Antibody substitutions at the interface with HypC

The target was the hydrogenase maturation protein HypC from Actinomycetes.

Target sequence: MCLGELAQVTEVGPSTAVVSSGDRIRTVSLLTLADRLTPGDWVLTHSGFALARLTPEEAREAAALRATSPTIPERPR

Starting antibody Fv, numbered sequentially along each chain: VH: EVKLDETGGGLVQPGRPMKLSCVASGFIFELQNMNWVRQSPEKGLEWVAQIRAKYEGGETYYSDSVKGRFTISRDDSKSSVYLQMNNLRVEDMGIYYCTGGPGFKMYWGQGTSVTVSS VL: DVVMTQTPLSLPVSLGDQASISCRSSQSLLNEDGLSNLRWYLQKPGQSPKVLIYKASSLASGVPDRFSGSGSGTDFTLKISRVEAEDLGVYFCSQASHLPHTFGGGTKLEIK

Structure prediction before any mutation:
């Protein structure tokens, strides 16, 4: 299961948004997202889709999880 | 409101070290890449260094003109980025800006002046 | 390194004139999504640069709509439809898609 990529909303269109991750910008589809986005919001993205809007706390938690795991632990089976 | 506040500049002789600091507010600092950019009359605006957010690996990058002499670092608990400058040269003189911030807009501080003179 | 070339270097105007500033990059700034990662800044005397436009054509918050950006790939233009005294200063373009980040040499907008 992929965790998705953390990105920040730069601009919001009717069916797409422009998001940034570091120095990269890209367009993602809002087709599968029910939440309304505002510039500055954090999202999880996968395969060109915005999957979830994150609160600031959720964005910090997602980032902290990625920063504190230098090797990806195997998931329980 | 995004704010970036540089300190630590001043007069220094060639060959000596200096450390710059930048304190950020108005955004989630630990999620952002941060840069130093300098400005001089001779060379204009010149990117110096970048440190990436820790969740993206925390890598550091340097322009060729400062590589090996300058070190960028960050302290996320203090919302701060630093530039340690060793073996300063006259061509390093200028106004140093801390840059970065949310929304892909690249905010700038007010700058701190570095004068390198014998 | 991506070289950013601005023209003109100096642009004398009267208040109320239109103004146009060109920026060219030595490499395409287009990404796979057709977005061009180009920014325009204004630096007023004694101040740091302040972003006006990002992503070639998007106005930053609080920037008057008399400013507009256009272009894609390698050729970009900043236009001011009606110059006001607060618009005077030096304009820079920049790219941040490639390390090192690079800047144009500046265009000084000044009164005739």
């Amino acid at each position: 299961m992929c965790l998705g990529e953390l990105a920040q909303v730069t601009e919001v269109g009717p069916s797409t948004a422009v998001v940034s991750s570091g120095d990269r910008i890209r367009t993602v589809s809002l087709l599968t997202l029910a939440d309304r986005l505002t510039p500055g919001d954090w999202v999880l993205t996968h395969s060109g889709f915005a999957l979830a809007r994150l609160t600031p706390e959720e964005a910090r938690e997602a980032a902290a999880l990625r920063a504190t795991s230098p090797t990806i632990p195997e998931r329980p089976r | 409101e995004v704010k970036l506040d540089e300190t630590g500049g001043g007069l220094v002789q060639p060959g000596r070290p200096m450390k710059l600091s930048c304190v950020a507010s108005g955004f989630i600092f630990e999620l952002q890449n941060m840069n130093w950019v300098r400005q001089s009359p001779e060379k204009g605006l010149e990117w110096v260094a970048q440190i990436r957010a820790k969740y993206e690996g925390g890598e550091t990058y340097y322009s060729d003109s400062v590589k090996g002499r300058f070190t960028i670092s960050r302290d996320d608990s203090k919302s701060s980025v630093y530039l340690q400058m060793n073996n300063l040269r006259v061509e390093d003189m200028g106004i140093y800006y801390c840059t970065g911030g949310p929304g892909f807009k690249m905010y700038w501080g007010q700058g701190t002046s570095v004068t390198v003179s014998s | 390194d991506v070289v950013m070339t601005q023209t003109p270097l100096s642009l004398p105007v009267s208040l109320g004139d239109q103004a146009s500033i060109s920026c060219r990059s030595s490499q395409s700034l287009l990404n796979e999504d057709g977005l061009s990662n180009l920014r325009w800044y204004l630096q007023k005397p004694g101040q740091s640069p302040k972003v006006l436009i990002y992503k070639a054509s998007s106005l930053a918050s609080g920037v008057p709509d008399r400013f507009s950006g256009s272009g894609s790939g390698t050729d970009f233009t900043l236009k001011i439809s009606r110059v006001e005294a607060e618009d005077l200063g030096v304009y820079f373009c920049s790219q941040a898609s490639h390390l090192p980040h690079t800047f144009g040499g500046g265009t000084k907008l000044e009164i005739k």

All structures and binding effects described here came from computation, with none measured in an experiment.

The first mutant, H:Y55N, was predicted to weaken binding (H: and L: mark the antibody's heavy and light chains, and target residues have no prefix). The tyrosine, in CDR-H2, had rested against L6, A63 and R66. Asparagine still reached A63 and R66 but lost L6, suggesting that a small polar group could not replace the ring against this leucine. A hydrogen bond from L:H101 to D23 also disappeared. The starting antibody remained the working design.

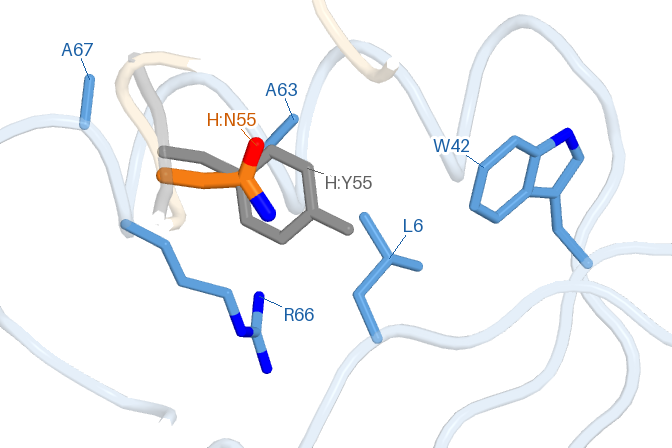
H:Y55N near L6, A63 and R66, with the old side chain in gray, the new one in orange and target residues in blue. Only one of the repeated predictions is pictured each time, with dashes for its possible hydrogen bonds; some don't hold up in repeat predictions, and the text doesn't count them.

With H:L31S + L:N31F + L:S58N, predicted affinity decreased sharply. H:L31 in CDR-H1 had lain against W42, A59 and A63, while L:N31 in CDR-L1 had hydrogen-bonded to the I25 backbone and L:S58 in CDR-L2 to E11. The mutant could not be placed reliably on the target, so its contacts were unknown and no single substitution could be blamed. All three were dropped.

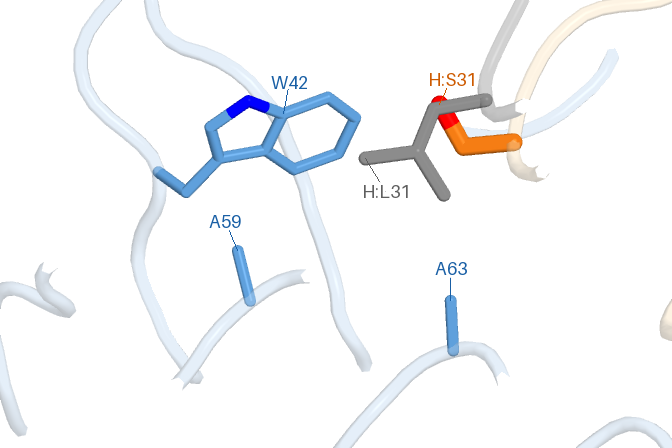
H:L31S beside target residues W42, A59 and A63.

L:L35S, in CDR-L1, was predicted to weaken binding and was not kept. Leucine had covered the strand residues I25 and R26, whereas serine only grazed I25. L:D33 gained contact with I25, but the hydrogen bonds from L:N31 to the I25 backbone and from L:H101 to D23 were lost. The larger nonpolar side chain probably both shielded the strand and steadied its neighbors.

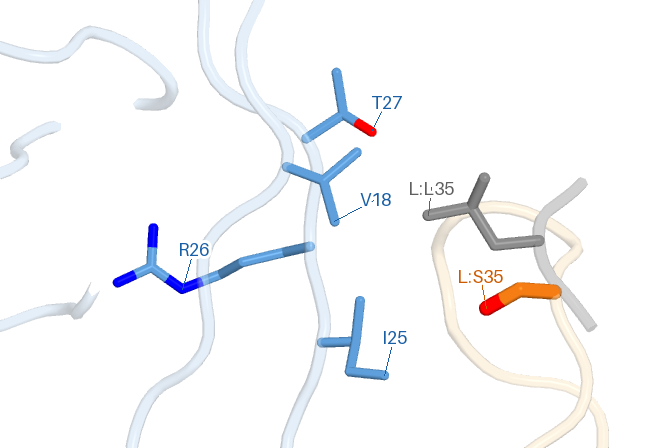
L:L35S with target residues V18, I25, R26 and T27.

H:Q32H increased predicted affinity and joined the working design. At this CDR-H1 position, glutamine had only brushed Q8 and W42, while histidine packed against W42. Its flat, rigid ring plausibly suited the tryptophan better than a flexible amide did. Elsewhere, the framework residue L:Y54 gained a hydrogen bond to E11.

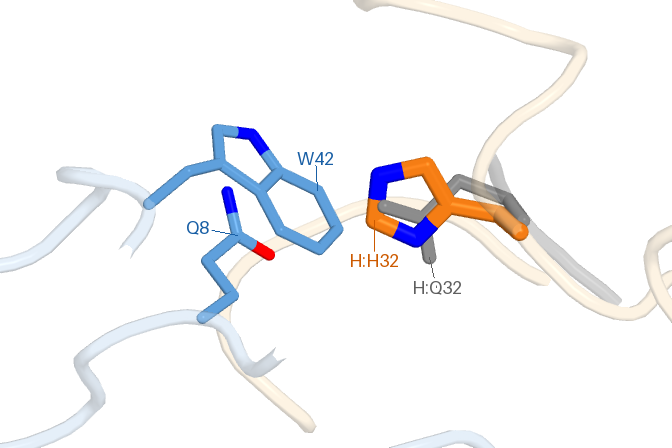
H:Q32H next to Q8 and W42 of the target.

H:L31F + H:Y55N + L:D33N was predicted to weaken binding greatly and was discarded. In the working design, H:L31 touched W42 and A59, H:Y55 touched L6 and A63, and L:D33 in CDR-L1 lay against R26 and hydrogen-bonded to the T27 backbone. No dependable model of the mutant complex emerged. H:Y55N had already been unfavorable alone, but its share of this loss could not be separated from the others.

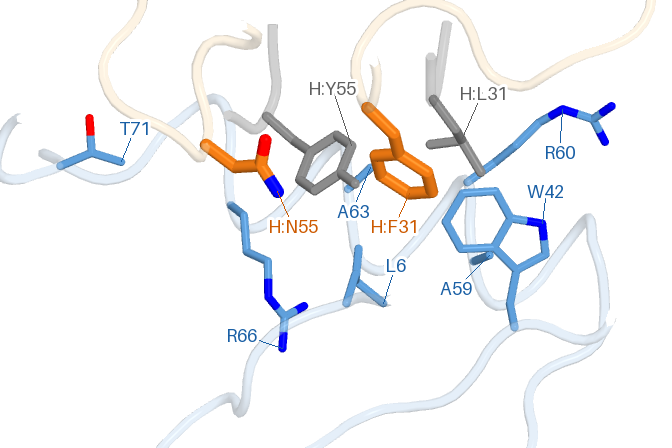
H:L31F and H:Y55N among target residues including L6, W42, A59 and A63.

Predicted affinity decreased for H:E30D + H:H32Q + H:F104L, leaving the working design unchanged. In CDR-H1, the shorter aspartate lost the salt bridge that H:E30 had made with R60, and the return to glutamine gave up the packing against W42. In CDR-H3, leucine kept the phenylalanine's contacts with S20 and I25 and exchanged D23 for T10. The CDR-H1 losses offered a plausible explanation, though this mutant did not isolate them.

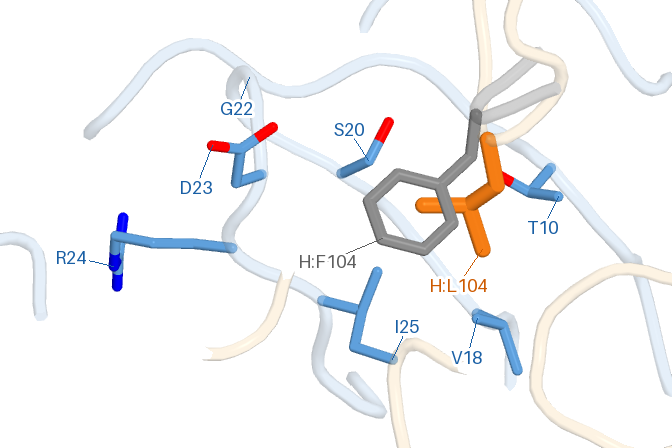
H:F104L with target residues including T10, S20, D23 and I25.

H:Y55F left predicted affinity about the same, and tyrosine was retained. Phenylalanine met L6 and A63 just as tyrosine had, and neighboring H:E56 gained a hydrogen bond to S21. Set beside the asparagine result, this suggested that the aromatic ring mattered more than the hydroxyl in this background.

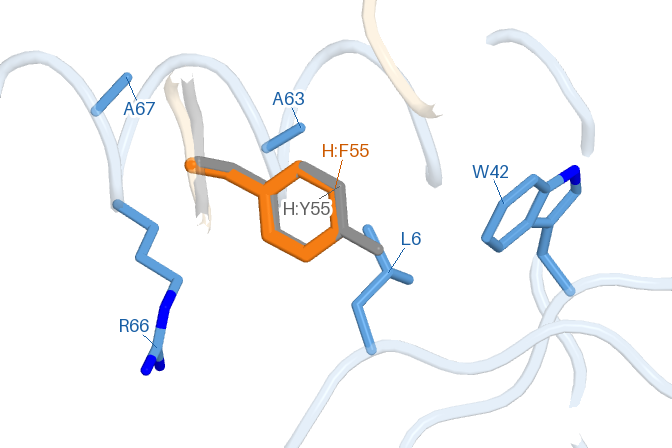
H:Y55F near L6, W42, A63 and R66 of the target.

H:N33Q + H:G103K + L:A96S was predicted to strengthen binding, and all three substitutions were carried forward. In CDR-H1, H:N33 had scarcely reached the loop residues G22 and D23. Glutamine, one methylene longer, packed against G22 and hydrogen-bonded to D23. In CDR-H3, the backbone hydrogen bond from H:G103 to Q8 gave way to a bond from H:K103 to the G22 backbone. L:S96 in CDR-L3, like the alanine before it, made only marginal contact with D23.

Nearby, L:N37 settled against I25 and L:H101 against D23, while L:Y54 lost its hydrogen bond to E11. Closer engagement of the G22 and D23 loop may have driven the gain, but the credit belonged to the set as a whole.

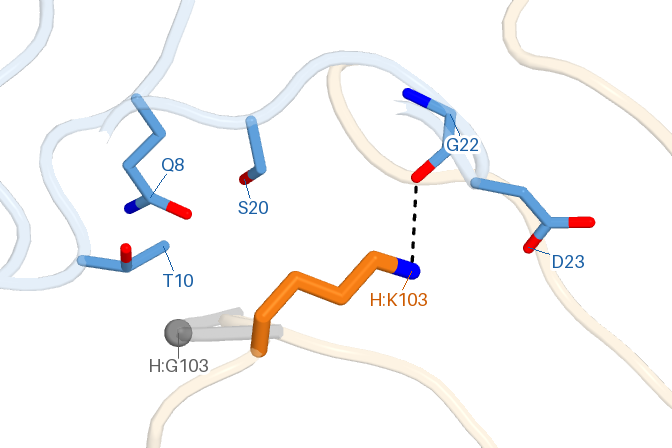
H:G103K with target residues Q8, T10, S20, G22 and D23.

H:F104L on its own increased predicted affinity and entered the working design. By then, the phenylalanine had shifted from its earlier site and lay against T10, P39 and G40. Leucine kept T10 and reached S20 and I25, so its smaller, branched side chain seemed to fit these strand residues better. The same substitution had appeared in an unfavorable triple, with different neighbors, which showed why a combination's result cannot be assigned to each member.

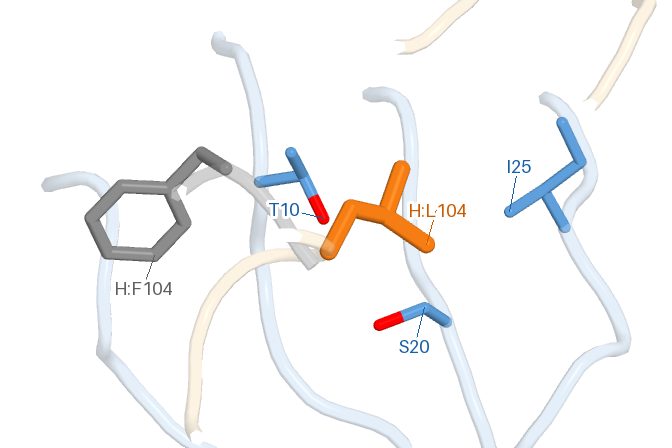
H:F104L near T10, S20 and I25, with the old binder laid onto the new pose.

H:L31N caused a large decrease in predicted affinity and was rejected. Leucine had packed against W42 and the helix residue A59, and with asparagine no trustworthy binding arrangement was found. The two side chains are similar in size, so the likely problem was a polar amide facing a hydrophobic patch. Both triples that had replaced this leucine had also fared very poorly.

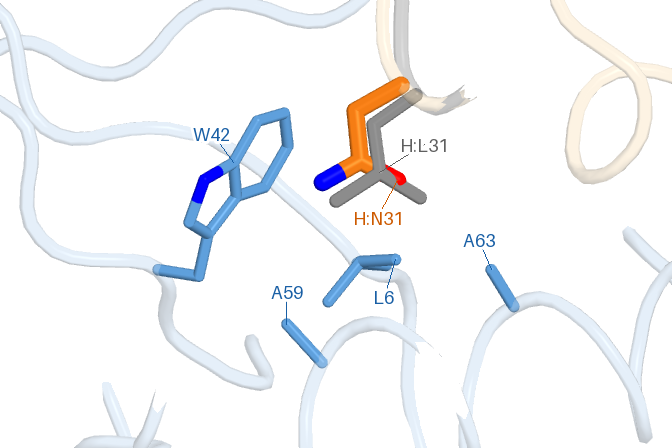
H:L31N near L6, W42, A59 and A63, with the mutant laid onto the earlier design's pose.

L:S58G was predicted to weaken binding, so serine stayed. It had hydrogen-bonded to E11, which glycine, lacking a hydroxyl, hardly contacted. L:K55 gained packing against E11, but H:Y55 and H:E56 lost the hydrogen bonds they had by then formed to S21, and L:H101 no longer packed against D23. The missing bond to the E11 carboxylate was the simplest explanation, perhaps compounded by a more flexible CDR-L2.

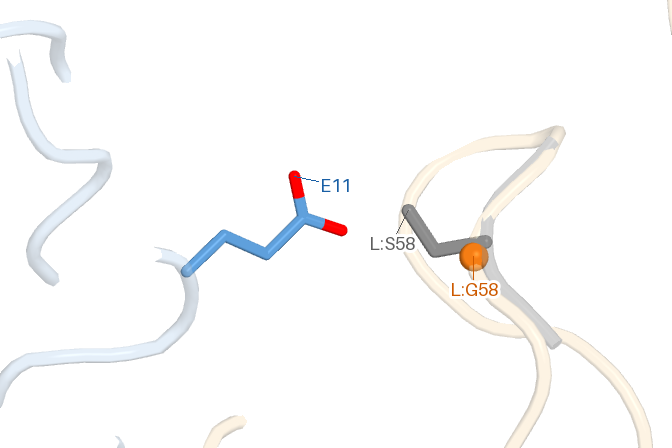
L:S58G beside target residue E11.

With H:L104V, predicted affinity decreased, and leucine was kept. Valine held on to T10 but lost S20 and I25. Adjacent H:K103, which in the working design lay against P39 and G40, traded them for S20. L:Y54 gained packing against E11, and H:Y55 lost its bond to S21. Valine appeared too short to span the site, making leucine the best fit of the three side chains tried there.

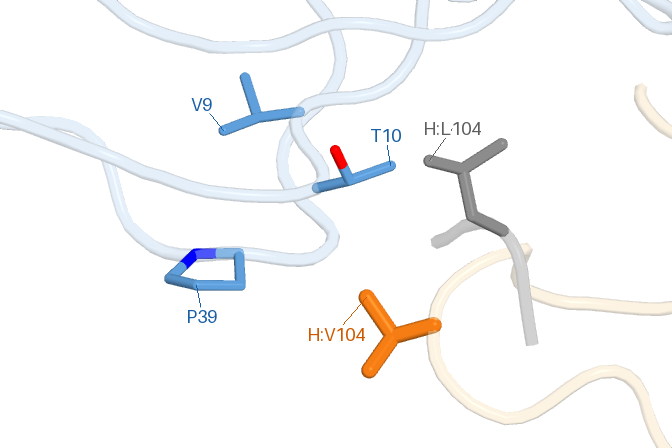
H:L104V near V9, T10 and P39, with the old binder laid onto the new pose.

H:R52D, in CDR-H2, was predicted to weaken binding severely and was set aside. Neither arginine nor aspartate made a persistent contact with the target, so direct contacts did not explain the result. Around it, H:Q50 lost its hydrogen bond to D23, and H:Y55 and H:E56 lost theirs to S21, although D23 gained a salt bridge with L:R39 and a hydrogen bond with L:S96. Reversing the charge may have disturbed CDR-H2 or its electrostatic surroundings.

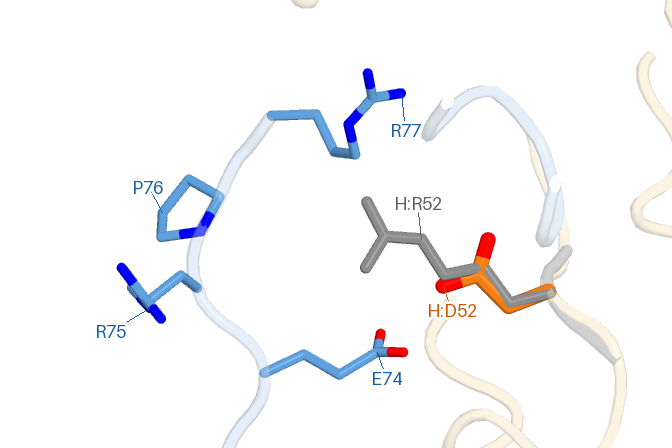
H:R52D with target residues E74, R75, P76 and R77.

L:L99I made essentially no difference to predicted affinity and was not adopted. Both isomers only skimmed D23 from CDR-L3, consistent with a position at the edge of the interface. L:H101 lost its packing against D23 at no evident cost.

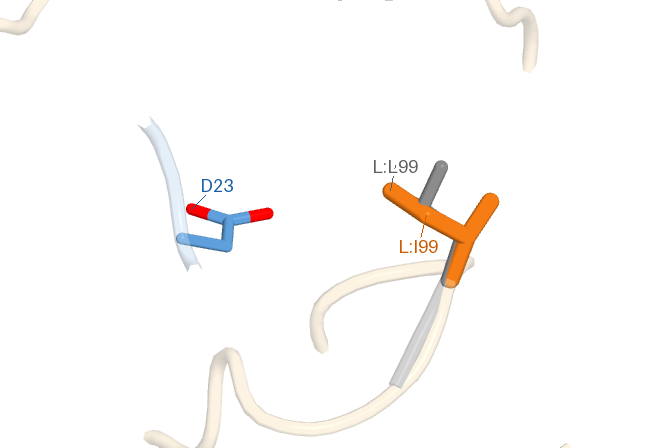
L:L99I next to target residue D23.

Predicted affinity decreased steeply with H:Y55T, and the working design kept its tyrosine. That residue had packed against L6 and A63 and hydrogen-bonded to S21. Threonine contacted only the helix, at A63 and R66, and H:E56 also lost its bond to S21. As with asparagine, a short side chain apparently could not bridge from the helix to L6.

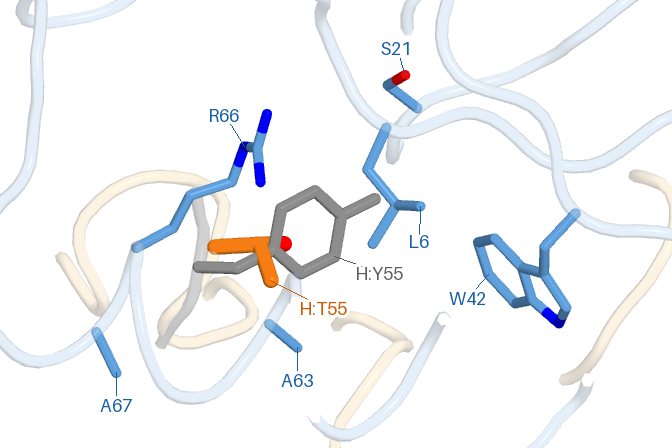
H:Y55T among target residues including L6, S21, A63 and R66.

L:L99V was predicted to leave binding roughly unchanged, so leucine remained. Valine had the same glancing contact with D23, and L:H101 again stopped packing against that residue. The position seemed indifferent to the choice among these aliphatic side chains.

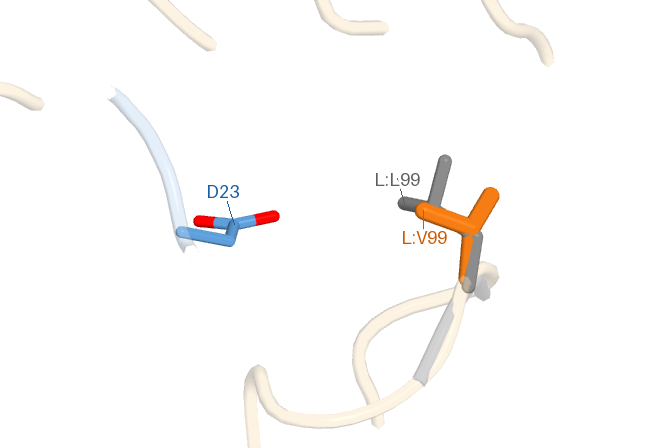
L:L99V beside D23 of the target.

H:Q33L + H:Y55L + H:L104V was predicted to weaken binding greatly and was not carried forward. H:L33 lay against G22 and D23 but could not supply glutamine's hydrogen bond to the carboxylate. H:L55 kept A63 while losing L6 and S21, and H:V104 again reached only T10. H:E56 lost its bond to S21, and H:K103 lost both its P39 contact and a backbone bond to Q8 that had returned in the working design. L:Y54 gained a bond to the T10 backbone. Each substitution removed an interaction, but only H:L104V had been tested alone.

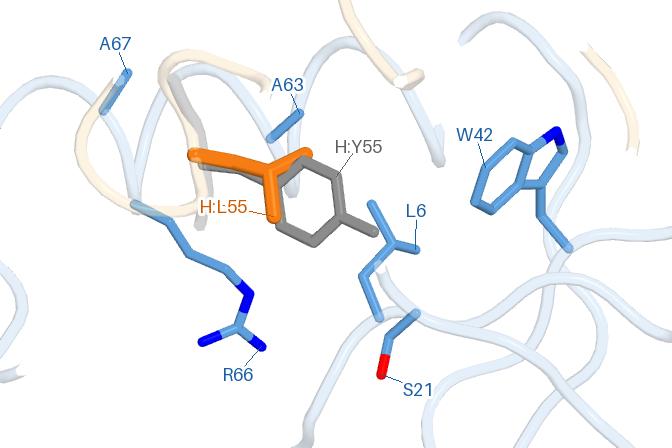
H:Y55L with target residues including L6, S21, W42 and A63.

The best design overall carried H:Q32H + H:N33Q + H:G103K + H:F104L + L:A96S. Its predicted affinity was far higher than that of the starting antibody, and its interface was modelled with confidence.

Final sequence: VH: EVKLDETGGGLVQPGRPMKLSCVASGFIFELHQMNWVRQSPEKGLEWVAQIRAKYEGGETYYSDSVKGRFTISRDDSKSSVYLQMNNLRVEDMGIYYCTGGPKLKMYWGQGTSVTVSS VL: DVVMTQTPLSLPVSLGDQASISCRSSQSLLNEDGLSNLRWYLQKPGQSPKVLIYKASSLASGVPDRFSGSGSGTDFTLKISRVEAEDLGVYFCSQSSHLPHTFGGGTKLEIK

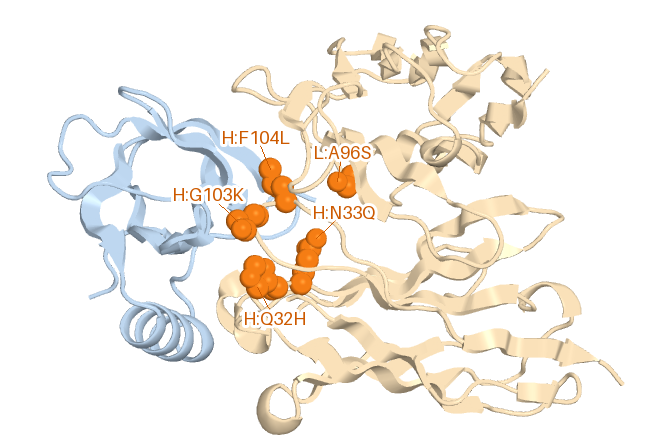
The whole final complex, with the target in pale blue, the binder in pale orange and side chains that differ from the start as orange spheres.

Taken together, the predictions favored a binder that covered HypC's hydrophobic surface around L6, W42, A59 and A63. That meant leucine at H:31, histidine at H:32 against the tryptophan, and an aromatic ring at H:55 to reach L6. On the strands, they favored leucine at H:104 to span T10, S20 and I25, and leucine at L:35 against I25 and R26.

Around this packing, the favored design supplied polar partners of suitable length. H:Q33, H:Q50 and L:H101 hydrogen-bonded to D23, while H:Y55 and H:E56 bonded to S21. E11 was held by L:Y54, L:S58 and a salt bridge from L:K55, and H:E30 paired with R60. Most of these pairings were not tested individually, and H:Q33, H:K103 and L:S96 were supported only as a group.

The predictions argued against short polar residues at H:31, H:55 or L:35, against shrinking H:104 to valine, and against removing the hydroxyl at L:58. They also disfavored replacing H:R52 with aspartate, even though it had no lasting contact with the target. Conservative aliphatic changes at L:99 were tolerated but brought no predicted gain.